Antibody recognition of a lysine-flanked loop surface on the endoribonuclease YoeB

The site on YoeB posed a problem of mixed chemistry. Aromatic and aliphatic side chains lay among lysines and an arginine, in loops whose glycines left the backbone exposed. A binder had to cover the nonpolar surface while accommodating the charges and peptide groups around it. The starting binder was an antibody Fv, and each chain, including the antibody's, was numbered sequentially.

Target: MIKAWSDDAWDDYLYWHEQGNKSNIKKINKLIKDIDRSPFAGLGKPEPLKHDLSGKWSRRITDEHRLIYRVENETIFIYSAKDHY

Starting design: VH: EVQLQESGPSLVKPSQTLSLTCSVTGDSINDDLRSWIRKFPGNKLEYMGYIVSGFLTTYHPSLKSRISITRDTSKNQYYLQLNSVTTEDTATYYCARDFGVYWGQGTSVTVSS VL: DIVLTQSPATLSVTPGDSVSLSCRASQSIDDLVHWYQQKSHESPRLLIKYASDLVSGIPSRFSGSGSGTDFTLSINSVETEDFGMYFCQQALRFPFTFGGGTKLEIK

In silico complex, binder last:
């Protein structure tokens, strides 16, 4: 599938590179590959989000950080790759 | 409280189409994962398929040619259509949310002449 | 398809006994397994997510363990309400297959 990054998500991804956090970068890459394979079940304990985030899903990067995404029209939209809301 | 309730015929003739409705209360079906699962005589469970965002569907390969899962958000309902049924489709049919976090009560369907 | 093999097929116990139910996958599925209980004339109920995560509202006498291919559901001190069918399900690859079930029955 096509991978589309919001500005915020791209900034989050670059943040991990700037910090030299290879573990989080590796996990994010793994999660995106697994979303491509299986969008709603698989690695990172995927969960659907509610309320103002309805239609988005989360997968765990770490206990503190989440990958927030939506799958629509053969595209993975990545909205966030840092923090937990 | 979230509740799912299946409804539809309990008896369907071979070669006909099985049509089931899942009515949802206490939750909106918008942008959630909604699925159909069936249990055959002998306690075998089969994950038939699911729908996300009203149009992203995934179906069991053995059913792909004859299954359809759709939804109507204005009625807060989603549907199973299974074409060209045989006696092998006799089962209890469940609607479910999020891979089985919530299950309906199930509806028994017999395919018989 | 990933095949899940549950054993034993039937387990007869007295209330108060502690038991373990086995689920074995035909290939590694990491911790991507769920456990369900289904009592007679009821729908399935999710007990454990991701091999070991106890679902909110499920009694703490239930626990899960395992990773890779071998998974266990444990019930510490079985209660009369626990008798019924138990199913494992893999969540790695669609179709998300179920095990054949273990029947927990009163001795």
């Amino acid at each position: 599938m096509i991978k589309a990054w919001s500005d915020d998500a791209w900034d989050d991804y670059l943040y991990w590179h700037e910090q030299g956090n290879k573990s989080n970068i590796k996990k994010i890459n793994k999660l995106i590959k697994d979303i491509d394979r299986s969008p709603f079940a698989g690695l990172g304990k995927p969960e659907p989000l509610k309320h103002d985030l309805s239609g988005k899903w989360s997968r765990r990067i770490t206990d503190e950080h989440r990958l927030i995404y939506r799958v629509e029209n053969e595209t993975i939209f990545i909205y966030s790759a840092k923090d937990h809301y | 409280e979230v509740q799912l309730q299946e409804s539809g015929p309990s008896l369907v003739k071979p070669s006909q189409t099985l049509s089931l409705t899942c009515s949802v209360t206490g939750d909106s079906i918008n942008d959630d994962l909604r699925s159909w699962i069936r249990k055959f005589p002998g306690n075998k469970l089969e994950y038939m398929g699911y729908i996300v965002s009203g149009f992203l569907t995934t179906y069991h390969p053995s059913l792909k040619s004859r299954i359809s899962i759709t939804r109507d958000t204005s009625k807060n309902q989603y549907y199973l259509q299974l074409n060209s049924v045989t006696t092998e489709d006799t089962a209890t049919y469940y609607c479910a949310r999020d891979f089985g976090v919530y299950w309906g009560q199930g509806t028994s369907v017999t395919v018989s002449s | 398809d990933i095949v899940l093999t549950q054993s034993p097929a039937t387990l007869s116990v007295t209330p108060g006994d502690s038991v373990s139910l086995s689920c074995r996958a035909s290939q590694s599925i990491d911790d991507l397994v769920h456990w369900y209980q289904q009592k007679s004339h009821e729908s399935p109920r999710l007990l454990i997510k991701y091999a070991s995560d106890l679902v909110s509202g499920i009694p703490s006498r239930f626990s899960g363990s395992g990773s890779g291919t071998d998974f266990t559901l444990s019930i510490n001190s079985v209660e009369t309400e626990d008798f019924g069918m138990y199913f494992c399900q893999q969540a790695l690859r669609f179709p998300f297959t179920f095990g054949g079930g273990t029947k927990l029955e009163i001795k």

In the starting model, heavy-chain L33, Y50, V52, L56 and F99 gathered around target F40. Heavy-chain D27 and D32 formed salt bridges with target K50, and light-chain D53 with target K45. Light-chain L92 hydrogen-bonded through its backbone to target R37. All structures and outcomes described here were computed, and no binding was measured.

1. Light-chain D30E/L32V raised predicted affinity. D30 had only grazed target L43, whereas E30 lay against it and formed a salt bridge with target K30, presumably because the extra methylene extended its reach. The smaller V32 drew back from target G42, while light-chain L92 gained contact with G42 and L43. Heavy-chain L33 and F99 lost their packing on target W57 and F40, respectively. The salt bridge was a plausible source of the gain, although the replacements were not separated. Both entered the running best.

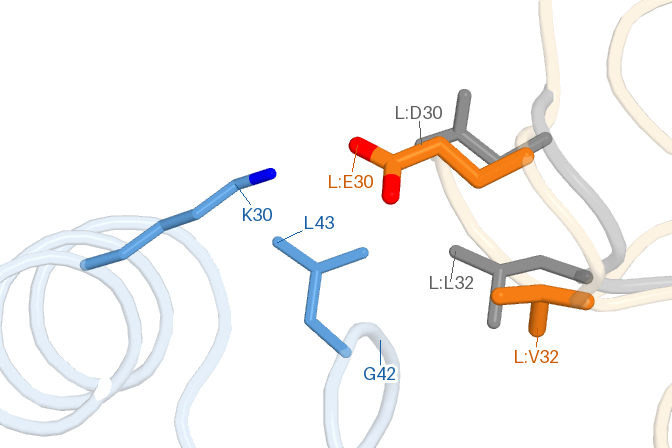
Light-chain D30E/L32V near target K30, G42 and L43, with old side chains in gray, new ones in orange and target residues in blue. The close-ups each come from a single predicted structure, whose polar contacts are dashed; the description keeps to bonds found in a majority of the models.

2. With light-chain Y50D/D53E, computed binding went down sharply. Y50 had rested against target K45 while D53 paired with its charge. The variant could not be placed reliably, so its contacts were unknown. A second acid might have seemed suited to a lysine, but aspartate could not supply the broad surface of the tyrosine ring. The pair was discarded.

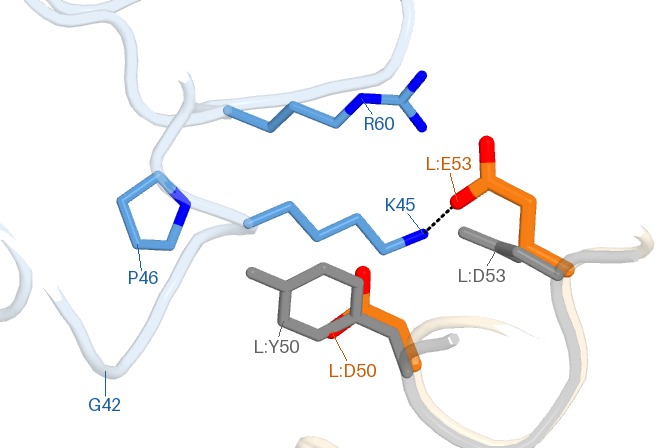
Light-chain Y50D/D53E with target G42, K45, P46 and R60.

3. Light-chain V32F/D53E was predicted to be very harmful. V32 had lightly touched target G42 and L43, and D53 had bridged to target K45; no dependable model of the new complex emerged. Phenylalanine may have crowded the loop, or glutamate may have misplaced the charge. D53E was common to this trial and the previous one, but was not tested alone. The running best stood.

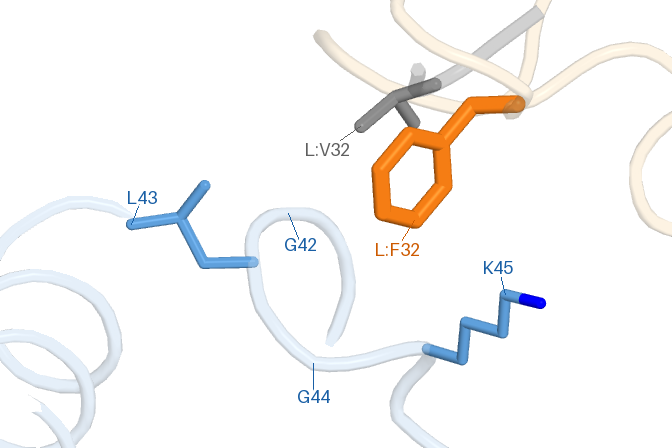
Light-chain V32F beside target G42, L43, G44 and K45.

4. For heavy-chain D27S/L33F, the predicted effect was negative. Serine gave up the salt bridge from D27 to target K50, while F33 packed against target W57, which L33 had only brushed. Light-chain Y50 and A91 gained contacts with the target, but heavy-chain D31 left target S54 and light-chain L92 lost its hydrogen bond to target R37. The added packing apparently did not repay the polar losses, and neither replacement was kept.

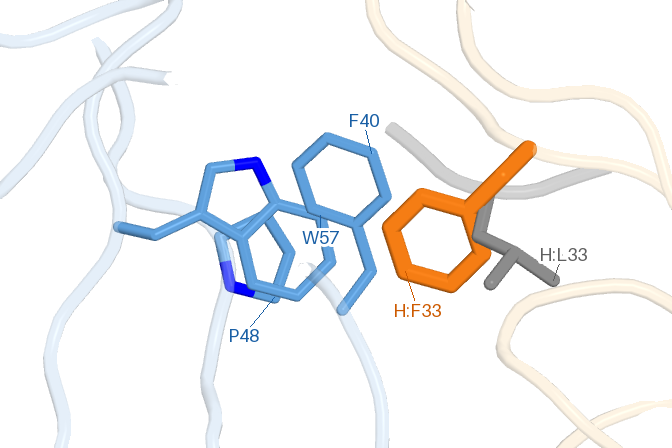
Heavy-chain L33F with target F40, P48 and W57.

5. Heavy-chain N30R/D32N/S53H with light-chain L92Y was predicted to be helpful. S53 had made no lasting contact, but H53 lay against target F40 and G55 and hydrogen-bonded to target W57, using both the flat face and the polarity of its ring. N32 stayed on target P48 and exchanged the salt bridge to target K50 for a hydrogen bond. Heavy-chain R97 no longer approached the like charge of K50, and position 30 remained out of contact. Light-chain Y92 retained target R37 and L43 but left G42. The histidine offered the most evident explanation, though it was not isolated, and all four replacements were carried forward.

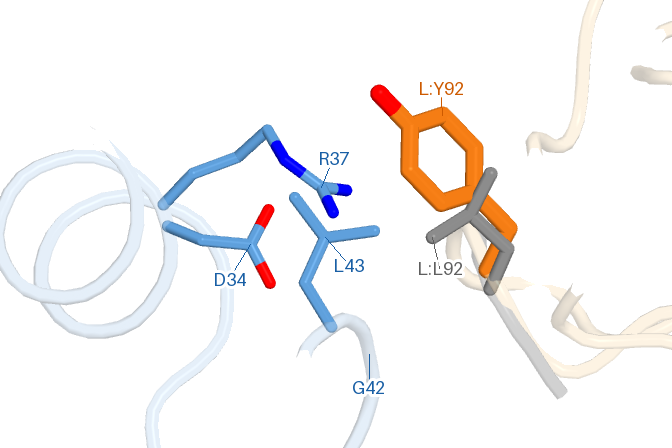
Light-chain L92Y near target D34, R37, G42 and L43.

6. Predicted affinity fell steeply with heavy-chain N32Q/V52A and light-chain A91L/R93L. Previously, N32 had engaged target P48 and K50, V52 had covered part of target F40, A91 had skimmed target A41 and G42, and R93 had sat near target R37. Removing that last pairing of positive charges seemed chemically reasonable, but the variant's position was too uncertain to assign the loss to any replacement. The set was rejected.

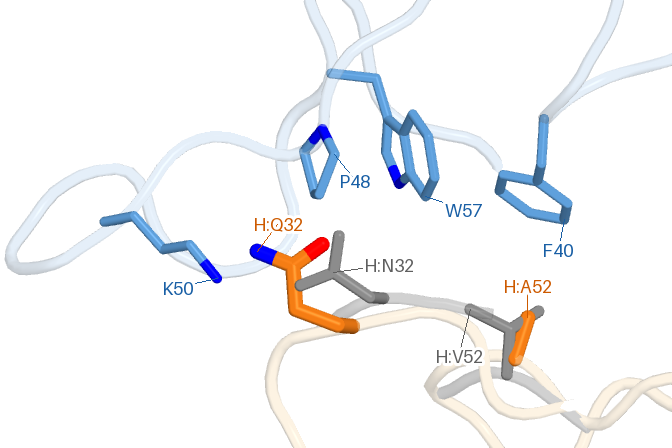
Heavy-chain N32Q/V52A laid onto the earlier design's pose, with target F40, P48, K50 and W57.

7. Computed binding went up with heavy-chain F99H and light-chain A91L. F99 had by then lost steady contact, whereas H99 packed on target A41 and hydrogen-bonded to the backbone of target F40, which a phenylalanine side chain could not do. L91 formed a backbone-to-backbone hydrogen bond with target G42, so any contribution from leucine probably came through positioning its loop. Heavy-chain Y50 regained F40 and light-chain Y92 packed on target R37, although heavy-chain N32 lost its bond to target K50 and heavy-chain R97 again neared that lysine. Both replacements joined the running best, showing that A91L was acceptable with a different partner.

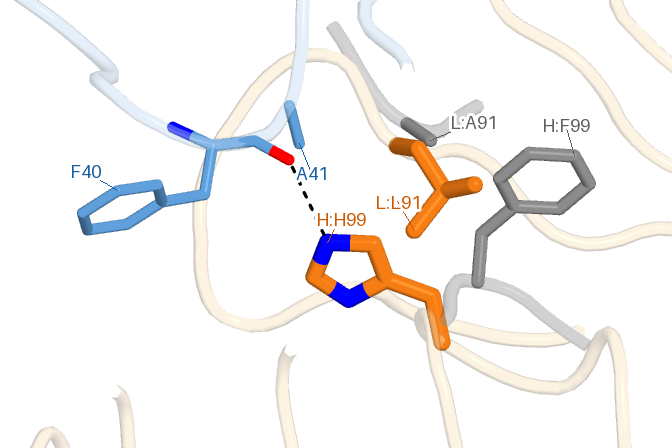
Light-chain A91L and heavy-chain F99H with target F40 and A41.

8. Heavy-chain V52Y with light-chain E30L had a strongly negative predicted effect. Y52 preserved the packing on target F40 and added a hydrogen bond to the backbone of target G55. L30, however, could not bridge to target K30 and scarcely reached target L43. Heavy-chain N32 and L33 also lost target P48 and W57, respectively. The missing charge pair and displacement by the larger ring were both possible causes. Neither replacement was retained.

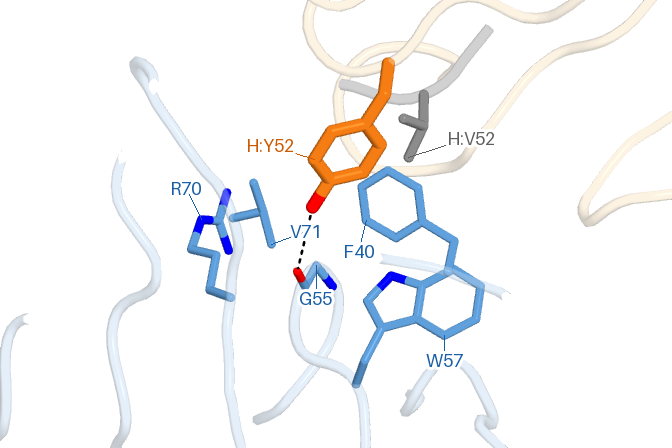
Heavy-chain V52Y among target F40, G55, W57, R70 and V71.

9. Light-chain D31E/Y50D/L91F/F96L sent computed binding far down. D31 had been free of the target, but Y50 had packed on target K45 and P46 and hydrogen-bonded to the P46 backbone. L91 had bonded to target G42, and F96 had rested on target A41. With several contacts altered and no trustworthy structure, the cause remained open, although Y50D had again accompanied a large loss. The running best was unchanged.

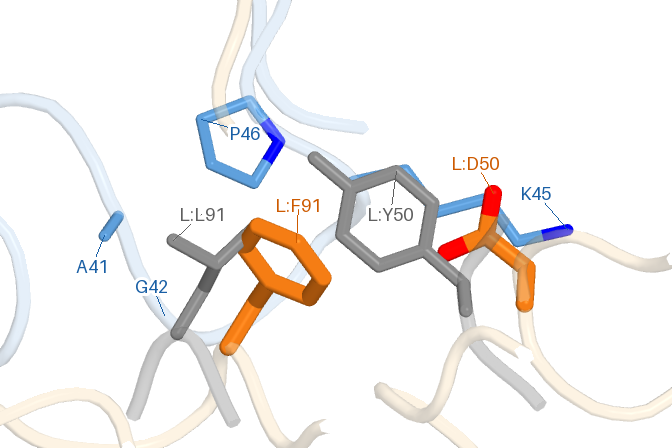
Light-chain L91F and Y50D with target A41, G42, K45 and P46.

10. Heavy-chain D31K with light-chain F96Y was predicted to be severely harmful. D31 had hydrogen-bonded to target S54, and F96 had packed on target A41. The model did not settle on a binding arrangement. Lysine may have been repelled near target K50, or the tyrosine hydroxyl may have fitted poorly beside alanine. Both replacements were dropped.

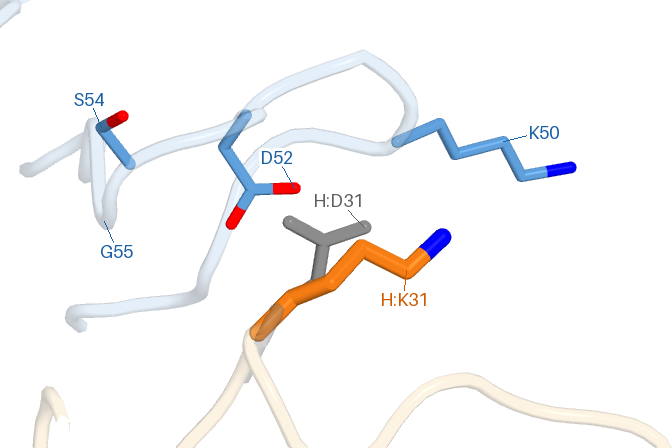
Heavy-chain D31K near target K50, D52, S54 and G55.

11. Predicted affinity rose with heavy-chain L56I and light-chain D31E. L56 had drifted out of contact since the start, and I56 restored packing on target F40, perhaps because branching nearer the backbone placed its bulk better. Heavy-chain N32 also recovered its hydrogen bond to target K50. E31, like D31, made no persistent contact, which suggested isoleucine as the contributor without proving it. Both were adopted.

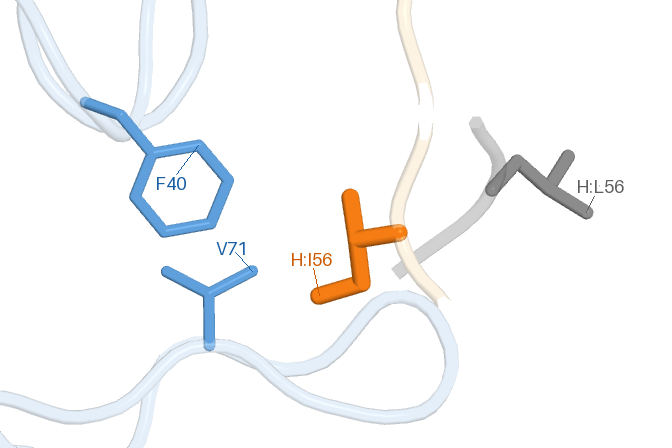
Heavy-chain L56I with target F40 and V71.

12. Under heavy-chain R97T and light-chain Y50F, computed binding went down markedly. Threonine removed the positive charge near target K50, F50 packed on target K45 and P46 as tyrosine had, and heavy-chain N32 lost its bond to K50. These contacts did not explain so large a loss. R97 may have supported the antibody's loops, or the tyrosine hydroxyl, seen earlier bonding to P46, may have mattered. The pair was set aside.

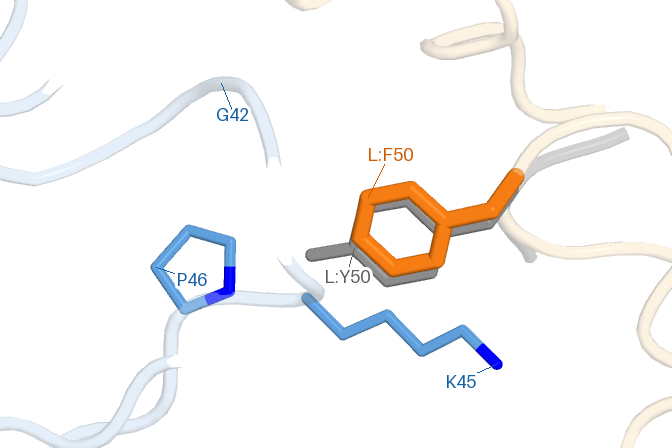
Light-chain Y50F beside target G42, K45 and P46.

13. The predicted effect of heavy-chain N32S with light-chain E30G/V32R/Y50R was heavily negative. The original residues had engaged target P48 and K50, K30 and L43, G42, and K45 and P46, respectively. No credible placement was found for the variant. Removing an acid and adding two arginines plausibly worked against this lysine-bearing surface, and none of the replacements was kept.

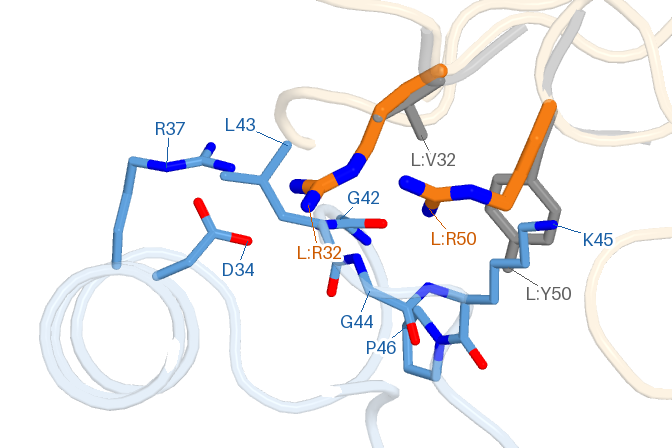
Light-chain V32R/Y50R laid onto the earlier design's pose, with target D34, R37 and G42 through P46.

14. Heavy-chain D98G with light-chain V33L greatly lowered predicted affinity. D98 had only grazed target P48, and neither G98 nor either residue at position 33 held a contact. Yet heavy-chain D27 and N32 lost their polar links to target K50, and heavy-chain H53 its bond to target W57. The effect seemed indirect, perhaps arising from a more flexible CDR-H3 or altered packing beneath CDR-L1. The running best was retained.

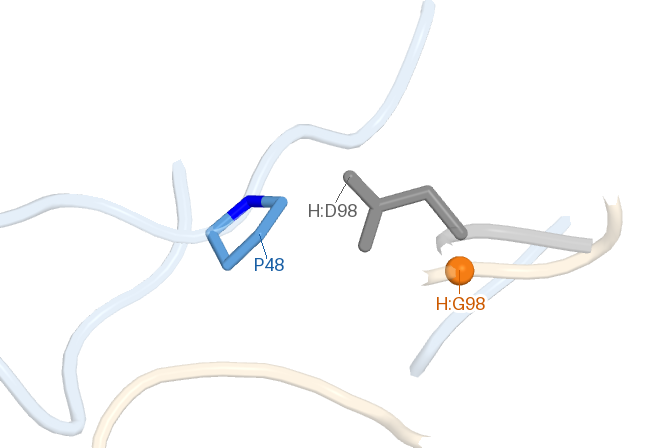
Heavy-chain D98G next to target P48.

15. Heavy-chain N32Q/R34W/V52A with light-chain R93L was predicted to be harmful. Q32 remained on target P48 but hydrogen-bonded to the backbone of target L49 instead of K50. A52 still touched target F40, position 34 stayed out of contact, and L93 removed the like charge near target R37. Heavy-chain D31 and G54 gained contacts, but heavy-chain D27 lost its salt bridge to K50, and heavy-chain H53 its packing on target G55 and bond to W57. The rearrangement appeared to be a poor exchange and was not adopted.

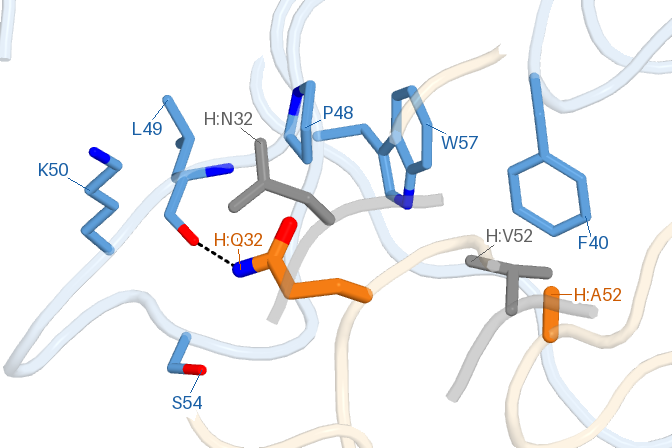
Heavy-chain N32Q/V52A with target F40, P48, L49, K50, S54 and W57.

16. Computed binding went down substantially with heavy-chain I56W and light-chain E30Y. I56 had packed on target F40, while E30 had paired with target K30 and lain against L43. The variant's placement was unresolved. Tryptophan may have been too large, and tyrosine, like leucine and glycine before it, lacked the charge to pair with K30. Both replacements were discarded.

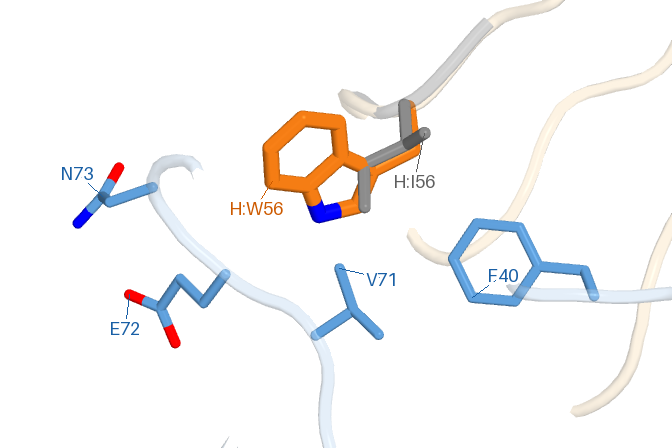
Heavy-chain I56W laid onto the earlier design's pose, with target F40, V71, E72 and N73.

The best design overall came from trial 11 and carried heavy-chain N30R/D32N/S53H/L56I/F99H and light-chain D30E/D31E/L32V/A91L/L92Y. Its interface was modelled with confidence, and its predicted binding was far better than that of the start.

Final design: VH: EVQLQESGPSLVKPSQTLSLTCSVTGDSIRDNLRSWIRKFPGNKLEYMGYIVHGFITTYHPSLKSRISITRDTSKNQYYLQLNSVTTEDTATYYCARDHGVYWGQGTSVTVSS VL: DIVLTQSPATLSVTPGDSVSLSCRASQSIEEVVHWYQQKSHESPRLLIKYASDLVSGIPSRFSGSGSGTDFTLSINSVETEDFGMYFCQQLYRFPFTFGGGTKLEIK

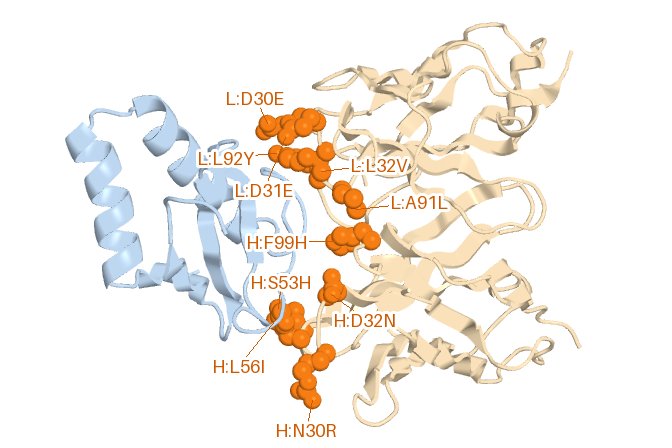
The whole final complex, with the target in pale blue, the binder in pale orange and side chains differing from the start as orange spheres.

Although replacements were only tested in groups, the predictions favored a consistent arrangement. Target F40 was best surrounded by moderately sized aliphatic residues at heavy-chain 33, 52 and 56, together with heavy-chain Y50. Histidines at heavy-chain 53 and 99 combined packing with hydrogen bonds to target W57 and the F40 backbone. The target lysines were matched by acids: light-chain E30 for K30, light-chain D53 for K45, and heavy-chain D27, assisted by N32, for K50. Heavy-chain D31 supplied a polar partner for target S54. Along the target loops, the models preferred a compact residue at light-chain 32, aromatic packing from light-chain Y50, Y92 and F96, and backbone hydrogen bonds from light-chain 91 and 92.

The predictions disfavored variants that removed those lysine-paired acids, put positive charges at contacting positions near the lysines, replaced light-chain Y50, or introduced large aromatic rings at light-chain 32 or heavy-chain 33, 52 and 56. They also argued for keeping heavy-chain R97 and D98, whose direct contacts looked dispensable but whose replacement accompanied large losses in computed binding.